Q: An arginine on a target helix sits among leucines and alanines at the site this 92-residue minibinder is modelled to cover. The target is a putative Crp/Fnr family transcriptional regulator from Alphaproteobacteria.

Target sequence: MILTGWAARYKSLADGRRQIVNFVLPGDTCDAQIYLLERLDHSIAALTSISYAELDRDRFESLLAADRRLAEALWCETLSNAAIQREWTLNLGRRDAFERVAHLLCEVMARLRVVGLIDGNSCAFPITQMDLADATGLSVVHVNRTLQELRSAGLIVLRDRTLTIRDPEALMDAALFDPDYLHYVSTD

Starting binder: MSSEEFIRLILRIGRKTFRALRLIVISEEEPISDEEFERLEELDDEVVELFREYYREQGDELSEEVRDFFDEIAEYIREGIEEVRERRERRR

Structure prediction before any mutation:
């Protein structure tokens, strides 16, 4: 489980182009499924300095065997991650650049809210524009331009590695963001 | 308790434990505020109460392995709070 910092799940093409397929945020687990699979089908890399808590694989397996409901809670987390992946597919396939970036900011804020890492409408956003480009399938130049459009529309402030969403409902509307796909993200 | 309610209990345990461990780790690099330390003390009480709720719900079916694991977490958090408190007192 990551305690501080961000990591990313990614894949690379043979020519070196990287696609980030999900973030691993504080409170997320990196490799909960590896006890059933021998190898990951993707790579994980730190985007910042990270701190994490580890649990021995044999102990993890023993805990899940000791209580079926612990295993069901893990499956709930796995299903939530699958729903996020479907929404990222929708982003890449159907949302335009403005919608894609806006949606990703909304999703990150919602995910961090669940684990209590937001301050009003603000959260840490310590990744580079290159990382954001690789998550959204856009060039860095296009991401930079899109962030300027979001700022000019009065929707966000992104400064000192901190994201502030100035008008959450307006940003959600602009992103075509519906949080229903984020299971267990409802009320706190 | 229903199966859904019990799964929510497990998820709450994970989230509260995460927040406590995170504050302890942050405090090793930079001083935390009085407000953050108070929150850490609250989280410790909350985590312990959630473990007690888990133990009550399991009753005689409580696995010794799960109990030992939760007890280790509780001890780690308590020890971490004491180290943070000592650092804060020395700084003053």
């Amino acid at each position: 489980m990551i305690l501080t910092g961000w990591a990313a799940r990614y894949k690379s093409l043979a020519d070196g182009r990287r696609q980030i397929v999900n973030f691993v945020l504080p409170g997320d687990t990196c490799d909960a499924q590896i006890y059933l699979l021998e190898r990951l089908d993707h790579s994980i890399a730190a985007l910042t300095s990270i701190s994490y808590a580890e649990l021995d694989r044999d102990r993890f397996e023993s805990l899940l065997a000791a209580d079926r409901r612990l295993a069901e809670a893990l499956w709930c987390e796995t299903l939530s991650n699958a729903a996020i992946q479907r929404e990222w597919t929708l982003n890449l396939g159907r949302r335009d650049a403005f919608e894609r970036v806006a949606h990703l900011l909304c999703e990150v804020m919602a995910r961090l809210r669940v684990v209590g890492l937001i301050d009003g409408n603000s959260c840490a956003f310590p990744i580079t524009q290159m990382d954001l480009a690789d998550a959204t399938g856009l060039s860095v130049v296009h991401v930079n331009r899109t962030l300027q459009e979001l700022r000019s529309a009065g929707l966000i402030v992104l400064r000192d590695r901190t994201l502030t969403i100035r008008d959450p409902e307006a940003l959600m509307d602009a992103a075509l963001f519906d949080p229903d796909y984020l299971h267990y993200v409802s009320t706190d | 308790m229903s199966s859904e309610e019990f799964i929510r209990l497990i998820l709450r345990i994970g989230r509260k434990t995460f927040r406590a461990l995170r504050l302890i780790v942050i405090s090793e690099e930079e001083p935390i505020s009085d407000e953050e330390f108070e929150r850490l003390e609250e989280l410790d009480d909350e985590v312990v109460e959630l473990f007690r709720e888990y133990y009550r719900e399991q009753g005689d079916e409580l696995s010794e392995e799960v109990r030992d694991f939760f007890d280790e977490i509780a001890e780690y958090i308590r020890e971490g709070i004491e180290e943070v408190r000592e650092r804060r007192e020395r700084r003053r």

How do the two meet?

A: The binder's first helix runs from that arginine, target Arg69, to a hydrophobic patch around target Leu3, Pro26 and Val115. Its second helix reaches target Asp67, and its third lies against target Arg59 and Leu63. All structures and outcomes here are computed, with no experiment behind them. Each variant makes replacements in the template, the best binder so far, and is compared with it.

Q: What does Ile10Glu + Phe18Met do?

A: It gives a large predicted loss. In the template, Ile10 rests against target Arg69, Leu70 and Ala73, while Phe18 covers the hydrophobic patch. The variant cannot be placed reliably, so its contacts are unknown. Burying a charge and removing a ring could both be costly.

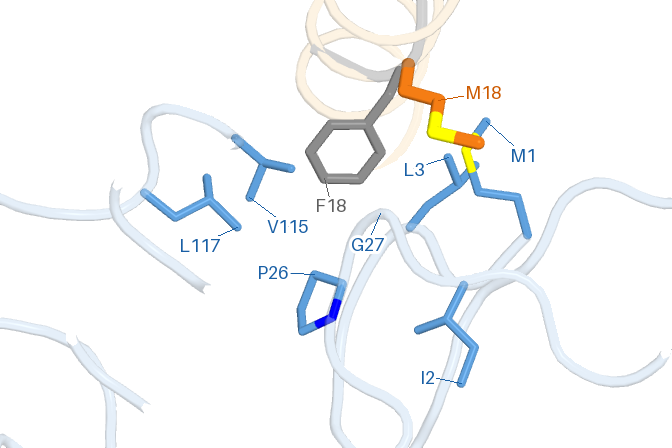
Phe18Met overlaid on the template's pose near target Leu3, Pro26 and Val115, with the old side chain gray, the new one orange and target residues blue. Throughout, dashed lines are the polar contacts of just the one model drawn; the discussion ignores those that don't recur across predictions.

Q: And Ser3Asp + Phe18Tyr?

A: The calculation disfavors it. Binder Asp3 gains salt bridges to target Arg68 and Arg69. Tyr18 keeps most of the ring's contacts but leaves target Leu117, and it hydrogen-bonds to the target Leu3 backbone while binder Arg22 loses its own bond there. The hydroxyl may disturb that arrangement.

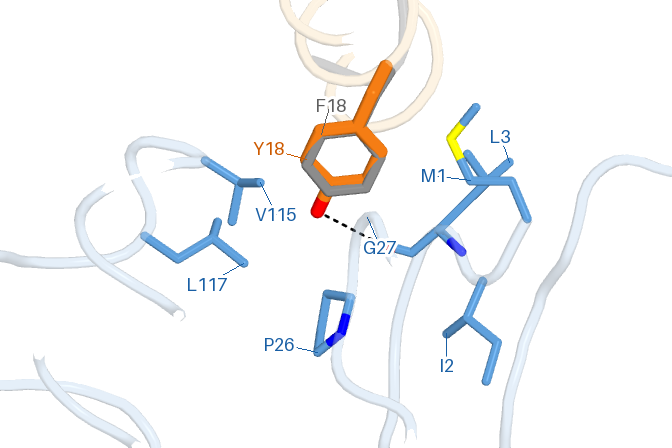
Phe18Tyr beside target Leu3, Pro26 and Leu117.

Q: How does Arg15Met + Arg19Leu fare?

A: It is predicted to be neutral. On the first helix, Arg15 meets target Val114 and bonds to the target Tyr184 backbone, and Arg19 lies against target Gly116. Their replacements only graze the surface, suggesting that these contacts are dispensable.

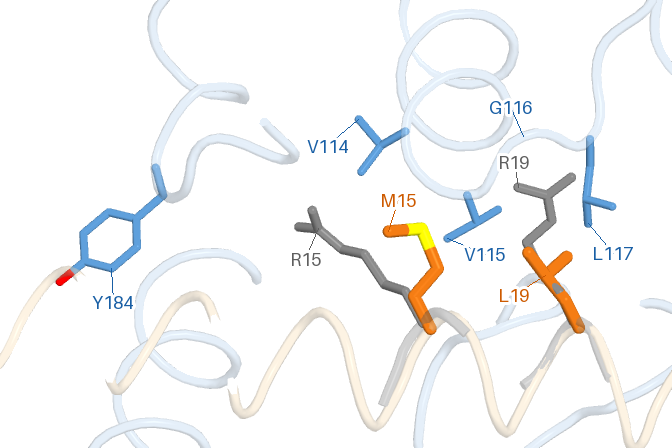
Arg15Met + Arg19Leu near target Val114, Gly116 and Tyr184.

Q: What about Phe18Ala + Arg90Ala?

A: This is expected to hurt. Of the whole patch, Ala18 reaches only target Met1, and binder Arg22 again loses its backbone bond. Binder position 90 has no lasting contact either way, so the missing ring is the likelier cause.

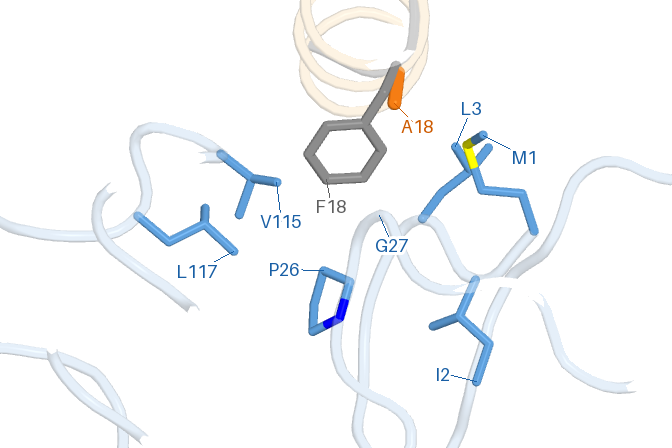
Phe18Ala facing target Met1, Leu3 and Val115.

Q: What comes of Glu4Arg + Gln58Leu?

A: A predicted gain, and this variant becomes the template. On the second helix, Gln58 gives up a hydrogen bond to target Asp67, and Leu58 settles against target Arg69. Binder Glu61 gains a salt bridge to that arginine, and binder Tyr54 reaches target Leu70. Arginine offers a hydrocarbon stem as well as a charged tip, which may explain why leucine suits it. Binder position 4 stays out of steady contact, though its contribution cannot be separated.

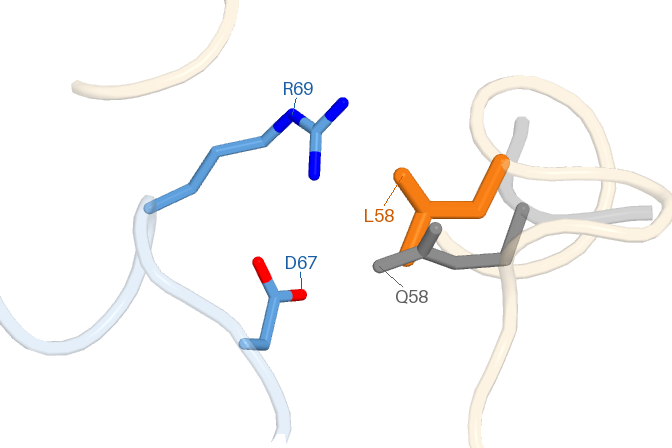
Gln58Leu beside target Asp67 and Arg69.

Q: What happens with Val25Thr + Val66Tyr?

A: The pair is predicted to be deleterious. Binder position 25 skims target Leu3 and Ser51 either way. On the third helix, Val66 touches target Leu70, whereas Tyr66 reaches target Leu63, Ala66 and Asp67, with a backbone hydrogen bond to the first. Binder Ile10 loses target Arg69 and Leu70, so the bulky ring may displace existing packing.

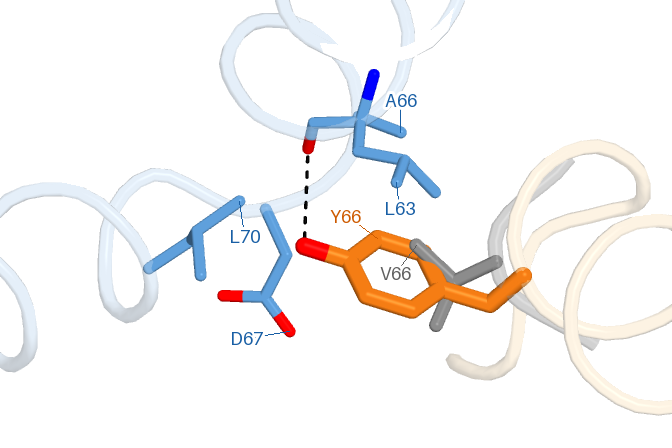
Val66Tyr among target Leu63, Ala66, Asp67 and Leu70.

Q: And Arg8Phe + Arg22Gly?

A: That brings a predicted loss. Phe8 rests on target Thr187, which Arg8 only brushes. Gly22, however, gives up the arginine's bond to the target Leu3 backbone and its packing against target Thr4 and Leu117. Glycine may also loosen the first helix.

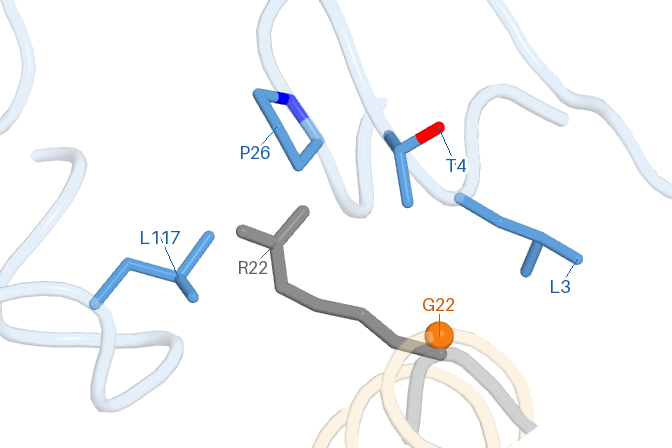
Arg22Gly near target Leu3, Thr4 and Leu117.

Q: Where does Arg12Thr + Val25Ile come out?

A: Level with the template in the calculation. Ile25 sits more fully against target Leu3 than valine does, while binder Ile7 loses target Cys76. Binder position 12 remains at the fringe, by target Thr187. Neither replacement is kept.

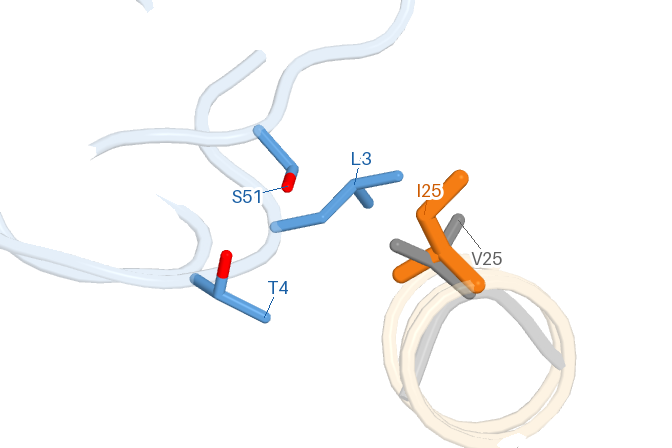
Val25Ile beside target Leu3, Thr4 and Ser51.

Q: What is the effect of Glu65Asn + Phe69Leu?

A: It is expected to hurt. On the third helix, Asn65 loses the glutamate's hydrogen bond to target Ser62. Binder Leu69 retains target Arg59 and Leu63 but lacks the phenylalanine's reach to target Leu55. Either shorter side chain could be responsible.

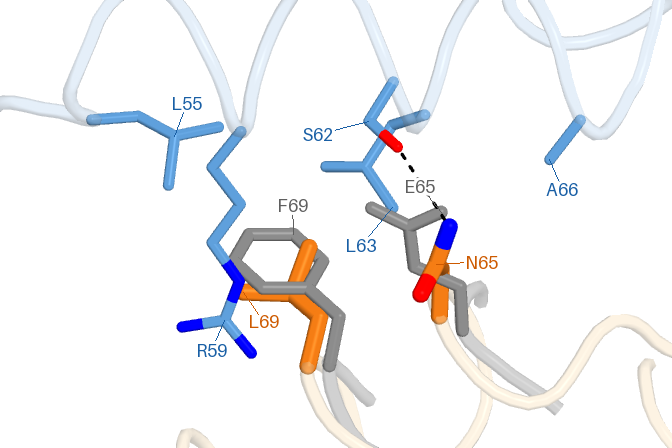
Glu65Asn + Phe69Leu facing target Leu55, Arg59, Ser62 and Leu63.

Q: How about Phe6Leu + Glu65Leu?

A: The calculation favors it, and both replacements join the template. Leu6 lies against target Arg69, as Phe6 does. Leu65 loses the bond to target Ser62 and makes only glancing contact there and at target Leu63 and Ala66. The contacts do not explain the gain, but they suggest that this hydrogen bond is not essential.

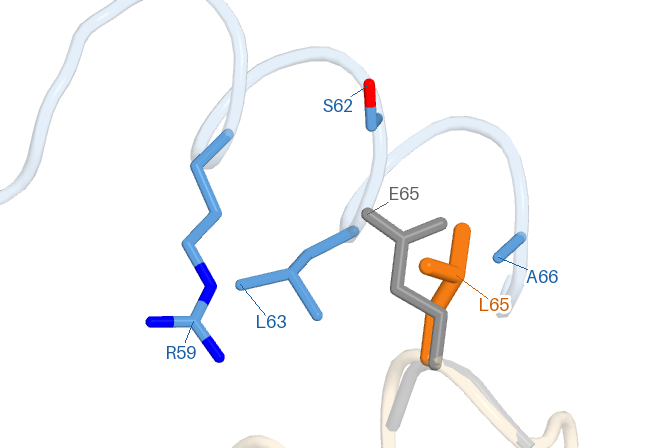
Glu65Leu near target Ser62, Leu63 and Ala66.

Q: What does Ile7Val + Gly14Tyr do?

A: No real change is predicted. Val7 keeps target Glu72 and Ala73 and adds target Arg69. Where glycine has no steady partner, Tyr14 meets target Met1 and Thr29 and bonds to the target Gly27 backbone. Losses may offset this, as binder Arg22 leaves target Thr4 and binder Val66 leaves target Leu70.

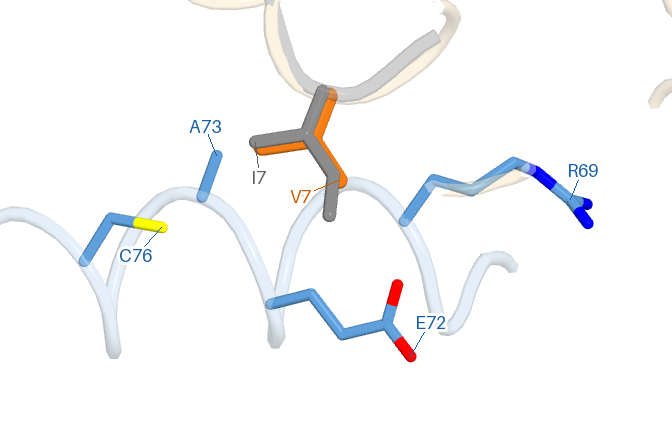
Ile7Val beside target Arg69, Glu72 and Ala73.

Q: And Arg15Trp + Phe18Ile?

A: The result is a predicted loss. Trp15 lies on target Val114 and Val115 but forfeits the salt bridge that Arg15 makes to target Asp188 in this template. Ile18 loses target Pro26, Val115 and Leu117, and binder Arg22 loses its backbone bond. A branched side chain seems a poor substitute for the flat ring, though both replacements may contribute.

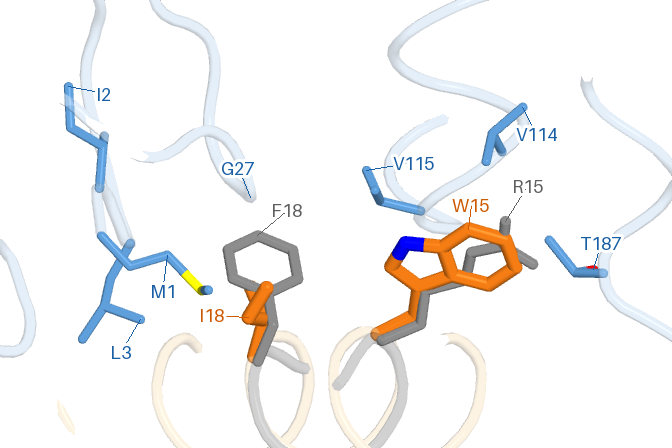
Arg15Trp + Phe18Ile near target Met1, Leu3, Val114 and Val115.

Q: How does Ser3Asp + Asp71Glu compare?

A: It is predicted to be neutral. Ser3 only brushes target Arg68, while Asp3 forms a salt bridge with it but also approaches target Glu72. Attraction and repulsion may cancel. Binder position 71 has no steady partner in either form.

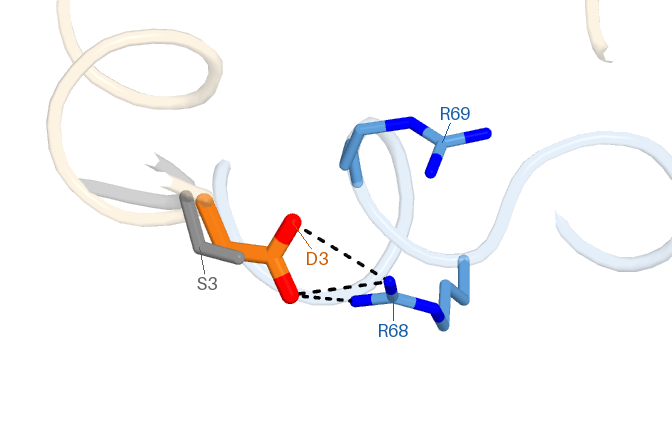
Ser3Asp beside target Arg68 and Arg69.

Q: What about Ser3Asp + Gly14Tyr?

A: This is expected neither to help nor to hurt. Asp3 has the same mixed charges around it, and Tyr14 adds contact with target Met1, Gly27 and Thr29, including the backbone bond. A larger footprint evidently need not improve the prediction. Since Asp3 is tolerated here, Tyr18 looks the likelier cause of the earlier Ser3Asp + Phe18Tyr loss.

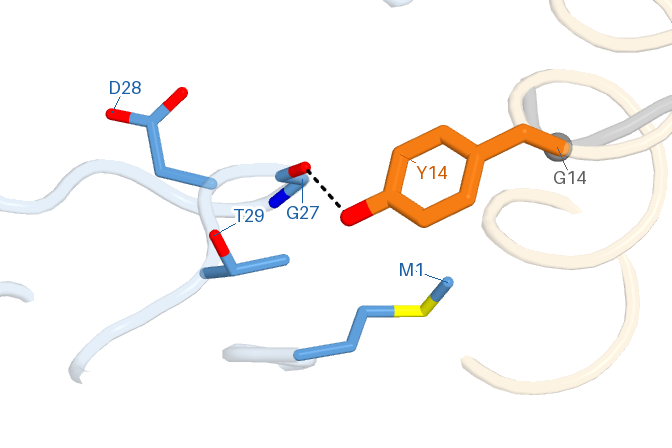
Gly14Tyr near target Met1, Gly27 and Thr29.

Q: What follows from Phe18Tyr + Val66Ala?

A: The calculation strongly disfavors it. In the template, Phe18 covers the hydrophobic patch and Val66 touches target Leu70. No dependable arrangement emerges for the variant, so it is only an inference that disturbing both areas at once is too much.

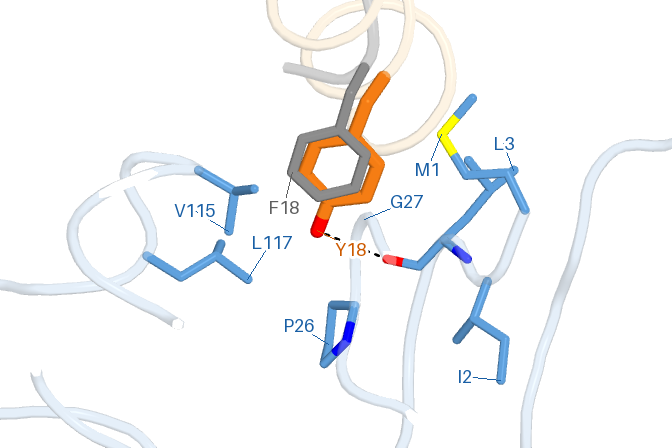
Phe18Tyr with target Leu3, Pro26, Val115 and Leu117.

Q: And Leu6Ala + Phe70Gln?

A: It is predicted to be deleterious. Ala6 still meets target Arg69, and binder Gln70 loses only the phenylalanine's faint touch on target Leu70. These contacts explain little. A smaller hydrophobic surface or poorer packing within the binder is possible.

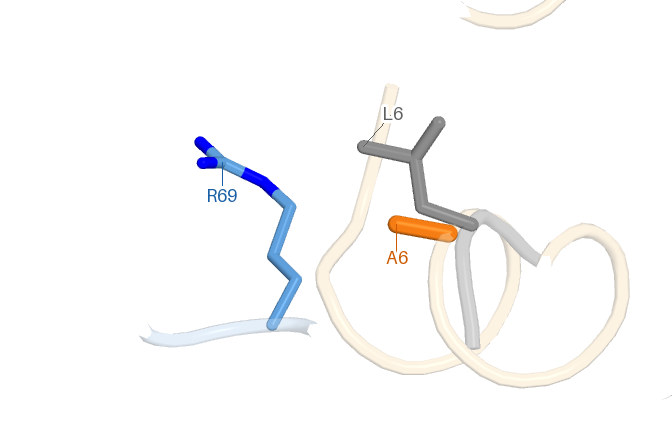
Leu6Ala beside target Arg69.

Q: How does Leu21Gly + Glu72Lys fare?

A: A large loss is predicted. Gly21 gives up most of the leucine's contact with target Leu3. On the binder's third helix, Glu72 pairs with target Arg59, and lysine turns that salt bridge into a meeting of positive charges. Repulsion, lost packing and a more flexible helix could all contribute.

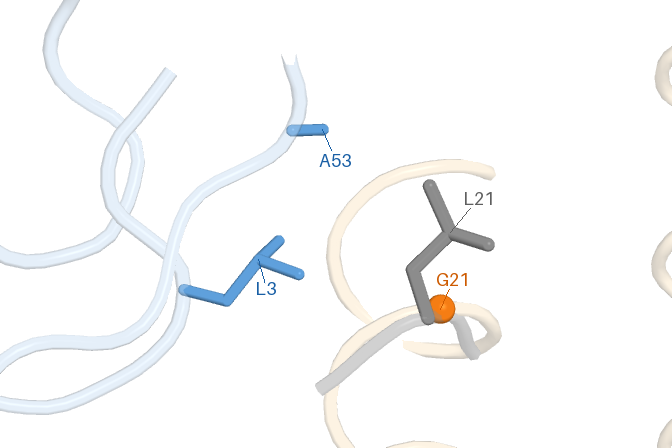
Leu21Gly near target Leu3 and Ala53.

Q: What happens with Phe18Met + Arg90Ala?

A: It is expected to hurt badly. Met18 keeps the ring's partners except target Met1, and binder position 90 still has none. Yet the binder shifts, with its Ile7 leaving target Glu72 and its Ile10 leaving target Arg69 and Leu70. The rigid ring may help seat the whole helix. Local contacts do not explain why this loss exceeds that with Ala18, which comes from a different template.

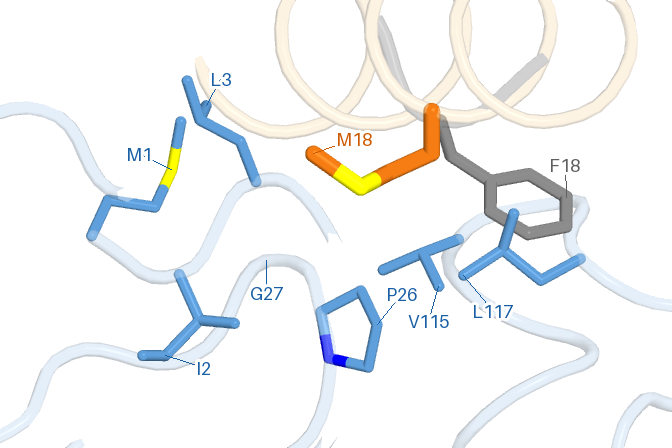
Phe18Met near target Leu3, Pro26 and Val115, with the template overlaid on the variant's pose.

Q: Which design is best overall?

A: The one carrying Glu4Arg + Phe6Leu + Gln58Leu + Glu65Leu, a predicted gain over the start with a confidently modelled interface.

Its sequence: MSSRELIRLILRIGRKTFRALRLIVISEEEPISDEEFERLEELDDEVVELFREYYRELGDELSELVRDFFDEIAEYIREGIEEVRERRERRR

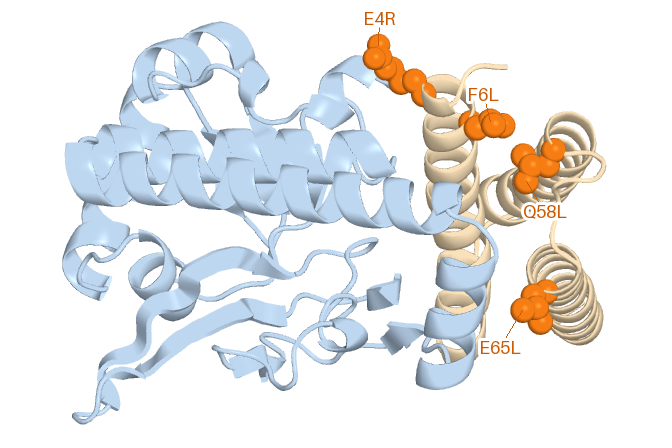
The final complex, with the target pale blue, the binder pale orange and side chains that differ from the start as orange spheres.

Q: What does this target want from a binder?

A: The predictions favor phenylalanine at binder position 18, spread across target Met1, Leu3, Pro26, Gly27, Val115 and Leu117. Every variant with methionine, tyrosine, alanine or isoleucine there is disfavored, though each also carries another replacement. Beside the ring, the favored designs keep Leu21 on target Leu3 and Arg22 bonded to that residue's backbone.

Around target Arg69, Leu70 and Ala73, the predictions favor aliphatic side chains, namely binder Leu6, Ile7, Ile10, Leu58 and Val66, with binder Glu61 matching the arginine's charge. On the third helix, they favor binder Phe69 against target Leu55, Arg59 and Leu63, and binder Glu72 paired with target Arg59. Binder positions 3, 14, 15, 19 and 25 appear more forgiving, each changing in a neutral variant.

Judging from paired replacements, the predictions argue against a charge at binder position 10, a positive side chain at 72, tyrosine or alanine at 66, and glycine at 21 or 22. They favor preserving the central hydrophobic packing over adding contacts at its edges.